Target, the predicted DNA-binding transcriptional regulator AlpA from Nitrosomonadales: MQLNIQTRTTTFLRLPKVREIAGGVASSTIWGWVKAGKFPKPIKLSENCTAWKAADVEAWAQDRIAASQDAEV

Starting binder, a nanobody (VHH): QVQLQESGGGLVQAGGSLRLSCAASGTPFSTKHMGWYRQAPGKEREFVATILSVGFTFYADSVKGRFTISRDNAKNTVYLQMNSLKPEDTAVYYCAVLDLARMRPNYWGQGTQVTVSS

The site on AlpA was largely helical. It combined nonpolar residues such as Ile21, Trp60, Ala61 and Ile65 with charged ones such as Glu20, Glu58 and Arg64, and included a loop at Gly23. Both chains are numbered sequentially, without an antibody numbering scheme. All structures were computed, and every effect on binding was judged from a model's assessment of the predicted interface rather than measured.

## Mutant 1: T31F and M103R

Together, T31F in CDR1 and M103R in CDR3 were predicted to leave binding about the same. Neither the starting nanobody nor this mutant could be placed reliably on the target, so the added ring and charge could not be tied to any contact. The starting design remained the current lead.

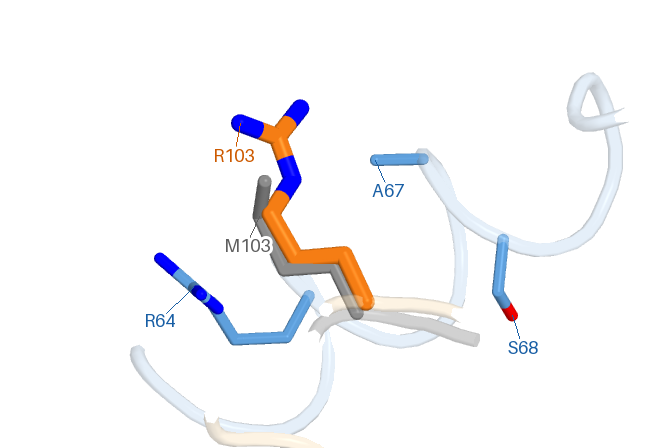
M103R is shown with target Arg64, Ala67 and Ser68, with the old side chain in gray, the new one in orange and target residues in blue. These views use one predicted model apiece and draw its polar contacts as dashes; some don't hold up in repeat predictions, and the text doesn't count them.

## Mutant 2: H33L, V54E and R104N

The replacements H33L, V54E and R104N, one in each CDR, were predicted to impair binding. They removed an imidazole and made the binder more negative, but without a dependable model of either complex the cause was unclear. None was kept.

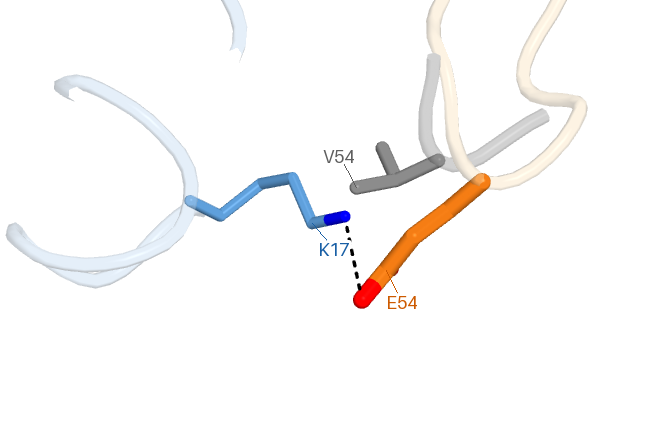
V54E is shown with target Lys17, with the old binder laid onto the new pose.

## Mutant 3: M103P

M103P, in CDR3, was predicted to improve binding, and this mutant became the current lead. The nanobody now adopted a well-defined position, in which Pro103 only grazed target Arg64, Ala67 and Ser68. Proline restricts the backbone, so it may have helped by shaping the loop, which the flexible methionine and arginine would not have done.

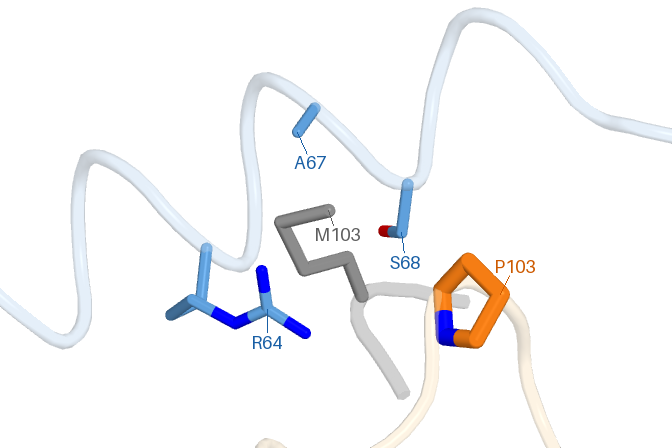
M103P is shown with target Arg64, Ala67 and Ser68.

## Mutant 4: T50M, F56R and F58T

Combining T50M, F56R and F58T in CDR2 was predicted to impair binding severely. In the current lead, Thr50 rested against target Ile65, Phe56 against target Glu58, and Phe58 across target Glu58, Ala61, Gln62 and Ile65. The mutant had no reliable placement. Losing both rings plausibly stripped the packing from this helix, although the replacements were not separated.

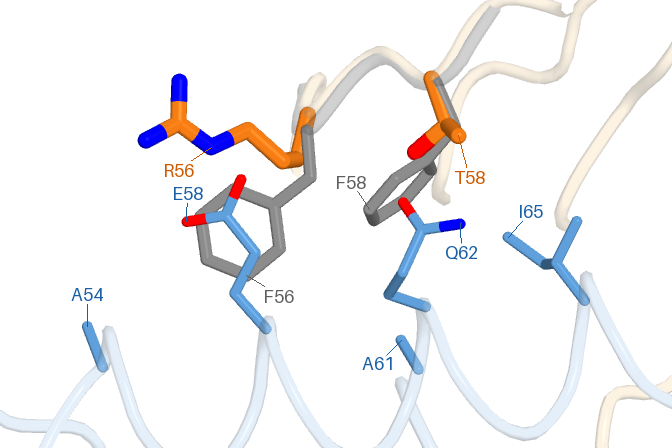
F58T and F56R are shown with target Ala54, Glu58, Ala61, Gln62 and Ile65, with the mutant laid onto the earlier design's pose.

## Mutant 5: L52I and F56Y

L52I with F56Y, both in CDR2, was predicted to impair binding greatly. Binder Leu52 had lightly contacted target Ile21, Ala61 and Ile65, and Phe56 had lain against target Glu58, but the mutant's orientation was uncertain. Branching nearer the backbone or an added hydroxyl might have fitted poorly, though the contacts did not explain so large an effect.

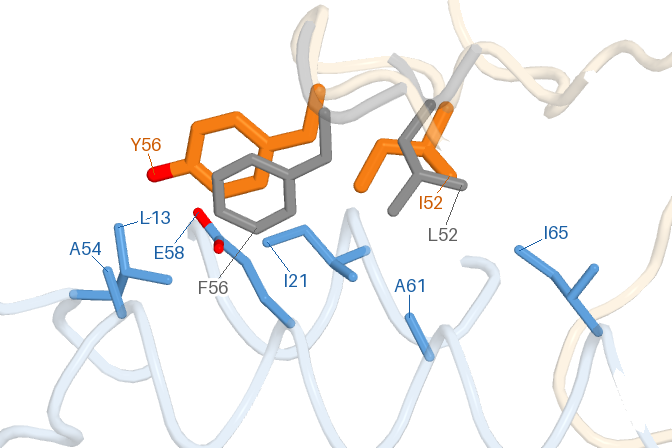
F56Y and L52I are shown with target Leu13, Ile21, Ala54, Glu58, Ala61 and Ile65.

## Mutant 6: F58S, L100K and R104Q

For F58S in CDR2 with L100K and R104Q in CDR3, the prediction was sharply impaired binding. Binder Leu100 had nestled against target Trp60, Ala61 and Arg64, with its backbone hydrogen-bonded to that arginine, whereas Arg104 had only skimmed the target. No trustworthy complex emerged. A charge in the leucine's largely nonpolar niche, loss of the Phe58 ring, or both could have been responsible.

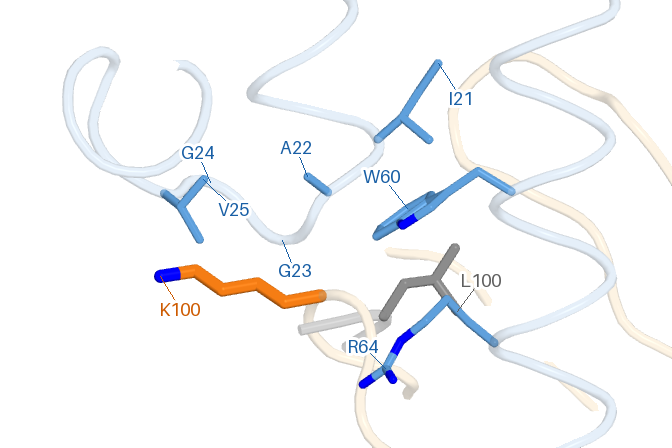
L100K is shown with target Ile21, Ala22, Gly23, Gly24, Val25, Trp60 and Arg64, with the mutant laid onto the earlier design's pose.

## Mutant 7: L52F and D99G

Pairing L52F in CDR2 with D99G in CDR3 was predicted to impair binding strongly. Both original residues had made only slight contact, Asp99 with target Ala22 and Gly23, yet the mutant could not be positioned with confidence. The ring may have crowded the interface, or glycine may have loosened CDR3.

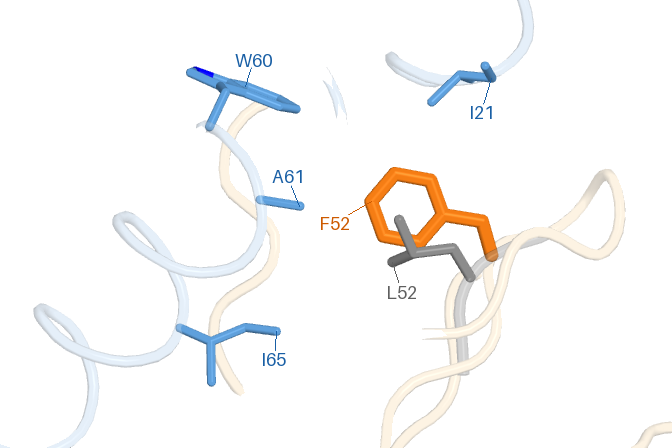
L52F is shown with target Ile21, Trp60, Ala61 and Ile65.

## Mutant 8: V54I

The CDR2 replacement V54I was predicted to improve binding and joined M103P in the current lead. Binder Val54 had leaned on target Lys17 and Ile21, while Ile54 engaged only Ile21. Elsewhere, binder Ser53 lost its hydrogen bond to target Glu20, and Leu100 its packing against target Arg64. The larger aliphatic group may have covered Ile21 better, but the contacts alone did not account for the gain.

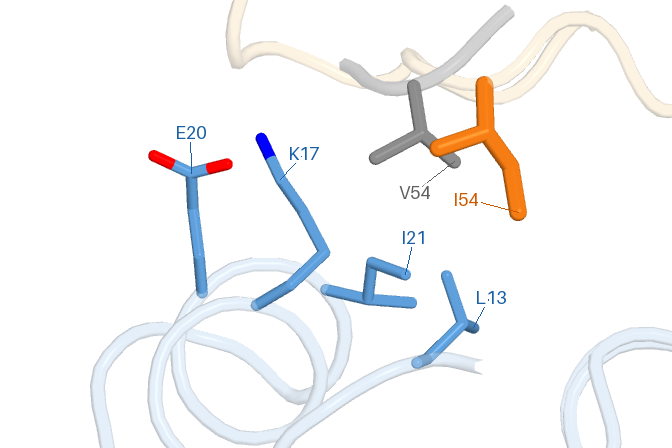
V54I is shown with target Leu13, Lys17, Glu20 and Ile21.

## Mutant 9: F56I and F58Y

With F56I and F58Y in CDR2, predicted binding was heavily impaired. Binder Phe56 had covered target Ala54 and Glu58, with Phe58 further along the same helix, and the mutant lacked a dependable binding mode. Isoleucine offers less surface than a ring, and a tyrosine hydroxyl is costly to bury without a partner, so either could have contributed.

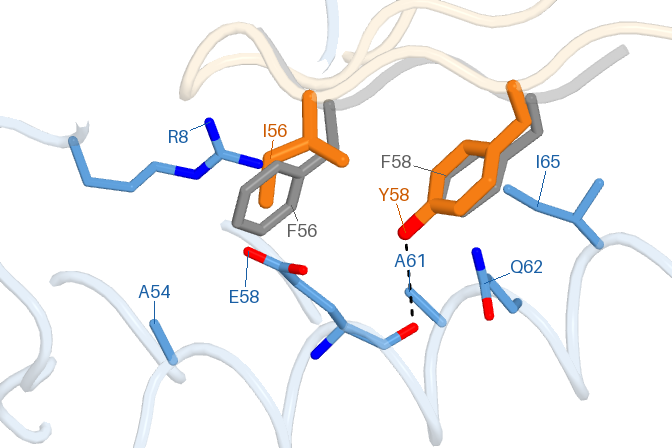
F58Y and F56I are shown with target Arg8, Ala54, Glu58, Ala61, Gln62 and Ile65.

## Mutant 10: R102K

R102K, in CDR3, left predicted binding essentially unchanged. Lysine, like arginine before it, merely brushed target Arg64, consistent with a peripheral position that had no need of a guanidinium group. The current lead stayed as it was.

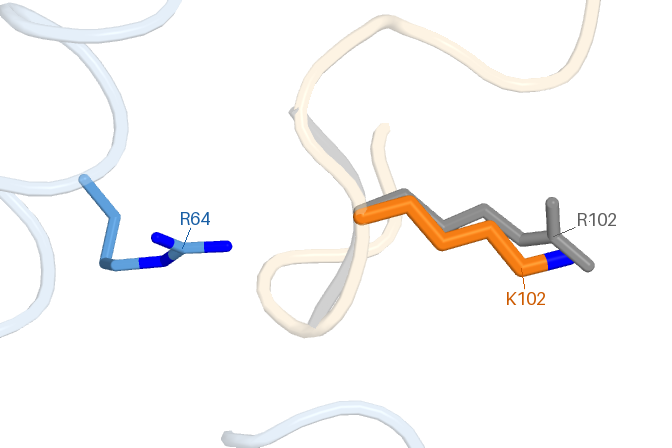
R102K is shown with target Arg64.

## Mutant 11: P28T and F56W

P28T in CDR1 and F56W in CDR2 were together predicted to improve binding, and both entered the current lead. Binder residue 28 made no consistent contact in either form. Trp56 kept the contacts with target Ala54 and Glu58 and also reached Leu13, Ile21 and Val57. The broader indole thus probably supplied the gain by covering a hydrophobic patch, although it was not tested alone.

Elsewhere, binder Tyr37 gained a hydrogen bond to target Ser68, Ser53 regained its bond to target Glu20, and Leu100 again pressed against target Arg64. Binder Thr31 and Phe58 lost their packing with target Glu20 and Ala61, respectively.

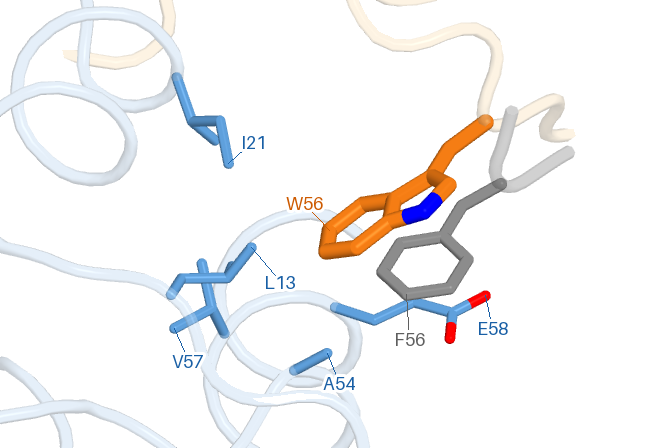
F56W is shown with target Leu13, Ile21, Ala54, Val57 and Glu58.

## Mutant 12: L52R, S53K and R104Q

L52R and S53K in CDR2, with R104Q in CDR3, were predicted to impair binding severely. Binder Leu52 had sat close to target Ile21 and Ala61, Ser53 had bonded to target Glu20, and Arg104 had lacked a lasting contact. The mutant's placement was unresolved. Although lysine might have paired with Glu20, long cationic side chains probably suited this partly nonpolar surface poorly.

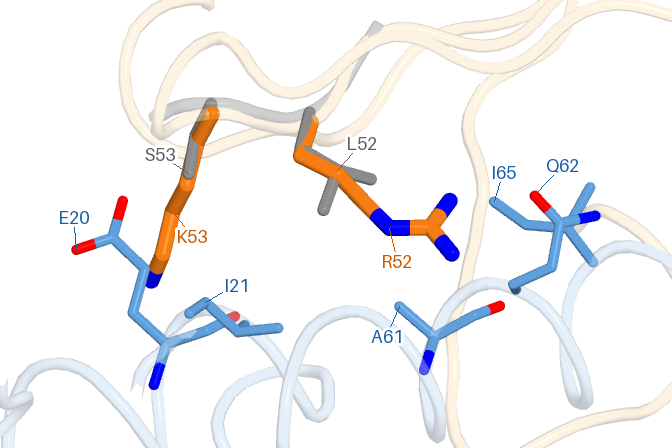
L52R and S53K are shown with target Glu20, Ile21, Ala61, Gln62 and Ile65, with the mutant laid onto the earlier design's pose.

## Mutant 13: A101L

The CDR3 replacement A101L was predicted to impair binding and was not retained. Binder Ala101 had touched target Trp33 and formed a backbone-to-backbone hydrogen bond with target Ala22. Leucine reached target Trp60 as well as Trp33, but that bond disappeared, as did the one between binder Tyr37 and target Ser68. The extra bulk seemingly displaced the backbone, costing more than the added packing returned.

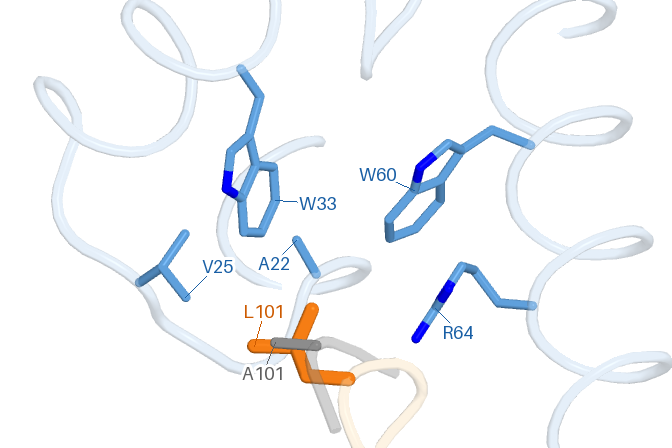
A101L is shown with target Ala22, Val25, Trp33, Trp60 and Arg64.

## Mutant 14: S53T, D99N and R102K

S53T in CDR2, with D99N and R102K in CDR3, was predicted to improve binding, and all three were carried forward. Thr53 preserved the hydrogen bond to target Glu20, and Lys102 remained at the fringe of target Arg64. Asp99 had simply lain against target Gly23, whereas Asn99 also hydrogen-bonded to its backbone. Binder Phe58 recovered contact with target Ala61.

Unlike a carboxylate, an amide can donate a hydrogen bond, making D99N a plausible contributor. R102K alone had been neutral earlier, but the effects of S53T and D99N could not be separated.

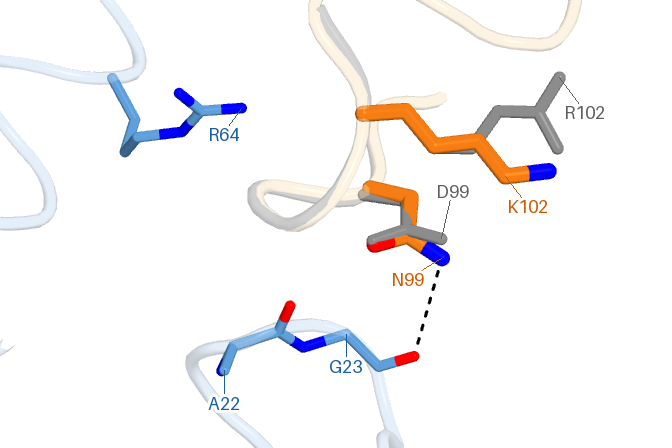
D99N and R102K are shown with target Ala22, Gly23 and Arg64.

## Mutant 15: L52E

On its own, L52E in CDR2 was predicted to impair binding drastically. Binder Leu52 had made only glancing contact with target Ile21, yet glutamate left the complex without a reliable arrangement. Burying a charge beside nonpolar residues was a likely penalty. The isoleucine, phenylalanine and arginine mutants had also fared badly, hinting that leucine's shape mattered too, although each carried other replacements.

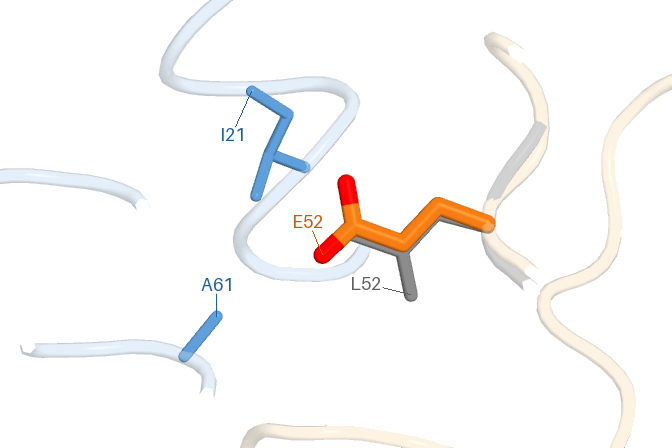
L52E is shown with target Ile21 and Ala61, with the mutant laid onto the earlier design's pose.

## Mutant 16: K102Y

K102Y, in CDR3, was predicted to make little difference to binding and was not adopted. Tyrosine, like lysine, only just reached target Arg64, and a new hydrogen bond from the backbone of binder Ala101 to that arginine brought no evident benefit. Position 102 appeared to tolerate aromatic and cationic residues alike.

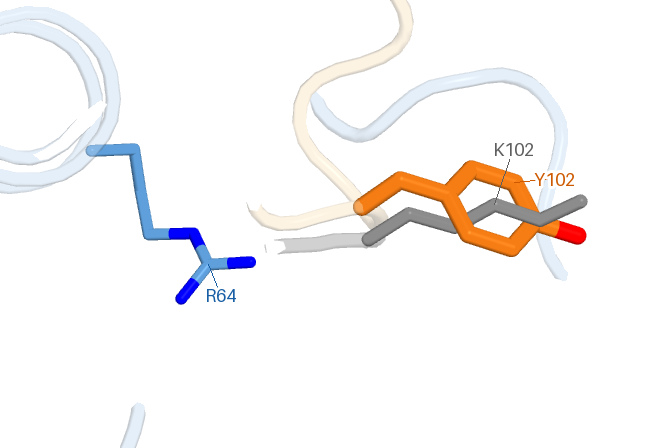
K102Y is shown with target Arg64.

## Mutant 17: F58L

The CDR2 replacement F58L was predicted to impair binding greatly. Binder Phe58 had spanned target Glu58, Ala61, Gln62 and Ile65, whereas leucine retained only Gln62 and Ile65. Hydrophobicity alone was apparently insufficient without a flat ring to bridge successive helical turns. The earlier threonine, serine and tyrosine mutants, though altered elsewhere too, were consistent with a preference for phenylalanine itself.

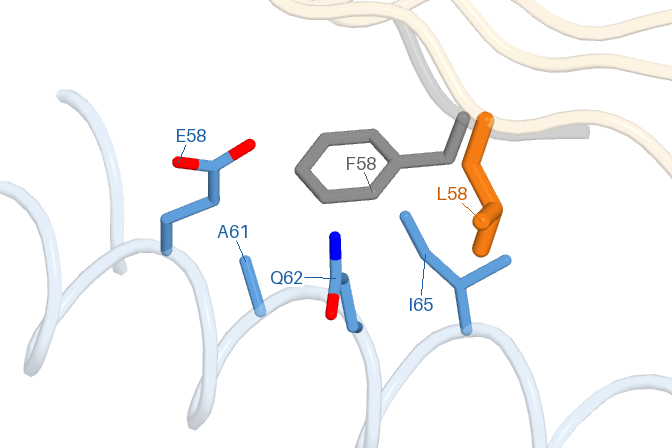
F58L is shown with target Glu58, Ala61, Gln62 and Ile65.

## The resulting design

Mutant 14 was the best design overall, with predicted binding greatly improved over the start. It carried P28T, S53T, V54I, F56W, D99N, R102K and M103P.

Its sequence was: QVQLQESGGGLVQAGGSLRLSCAASGTTFSTKHMGWYRQAPGKEREFVATILTIGWTFYADSVKGRFTISRDNAKNTVYLQMNSLKPEDTAVYYCAVLNLAKPRPNYWGQGTQVTVSS

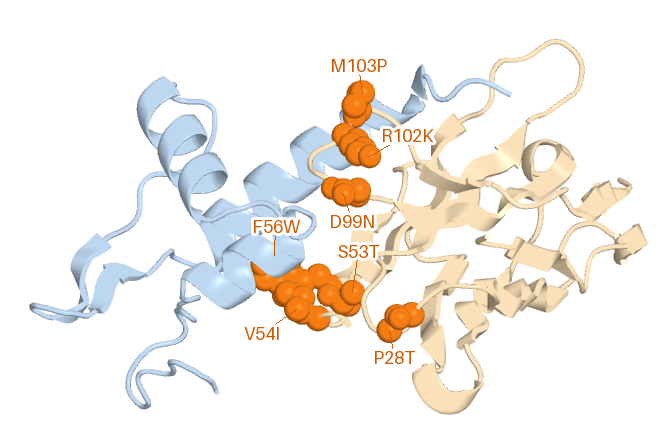
The whole final complex is shown with the target in pale blue, the binder in pale orange and side chains that differ from the start as orange spheres.

The predictions favored a binder that covered AlpA's helices with closely fitted nonpolar groups. In CDR2, this meant tryptophan at 56 over target Leu13, Ile21 and Val57, phenylalanine at 58 along the target helix from Glu58 to Ile65, isoleucine at 54 against target Lys17 and Ile21, and leucine retained at 52. In CDR3, it meant leucine at 100 against target Trp60, Ala61, Arg64 and Ile65, a small residue at 101 that allowed backbone pairing with target Ala22, and proline at 103, probably for loop shape.

Compact, neutral polar groups supplied modelled hydrogen bonds, from binder Thr53 to target Glu20 and from Asn99 to the backbone of target Gly23. Binder His33 bonded to the backbone of target Ile21, and framework Tyr37 to target Ser68. Binder Phe47 and Thr50 lay against target Ile65, and Arg45 against target Val73, although none of these supporting residues was tested singly.

The predictions most clearly disfavored glutamate at binder position 52, loss of the ring at 58 and extra bulk at 101. Combined replacements also argued, less directly, against positive charges at 52, 53, 56 and 100. Position 102 offered the clearest room for variation.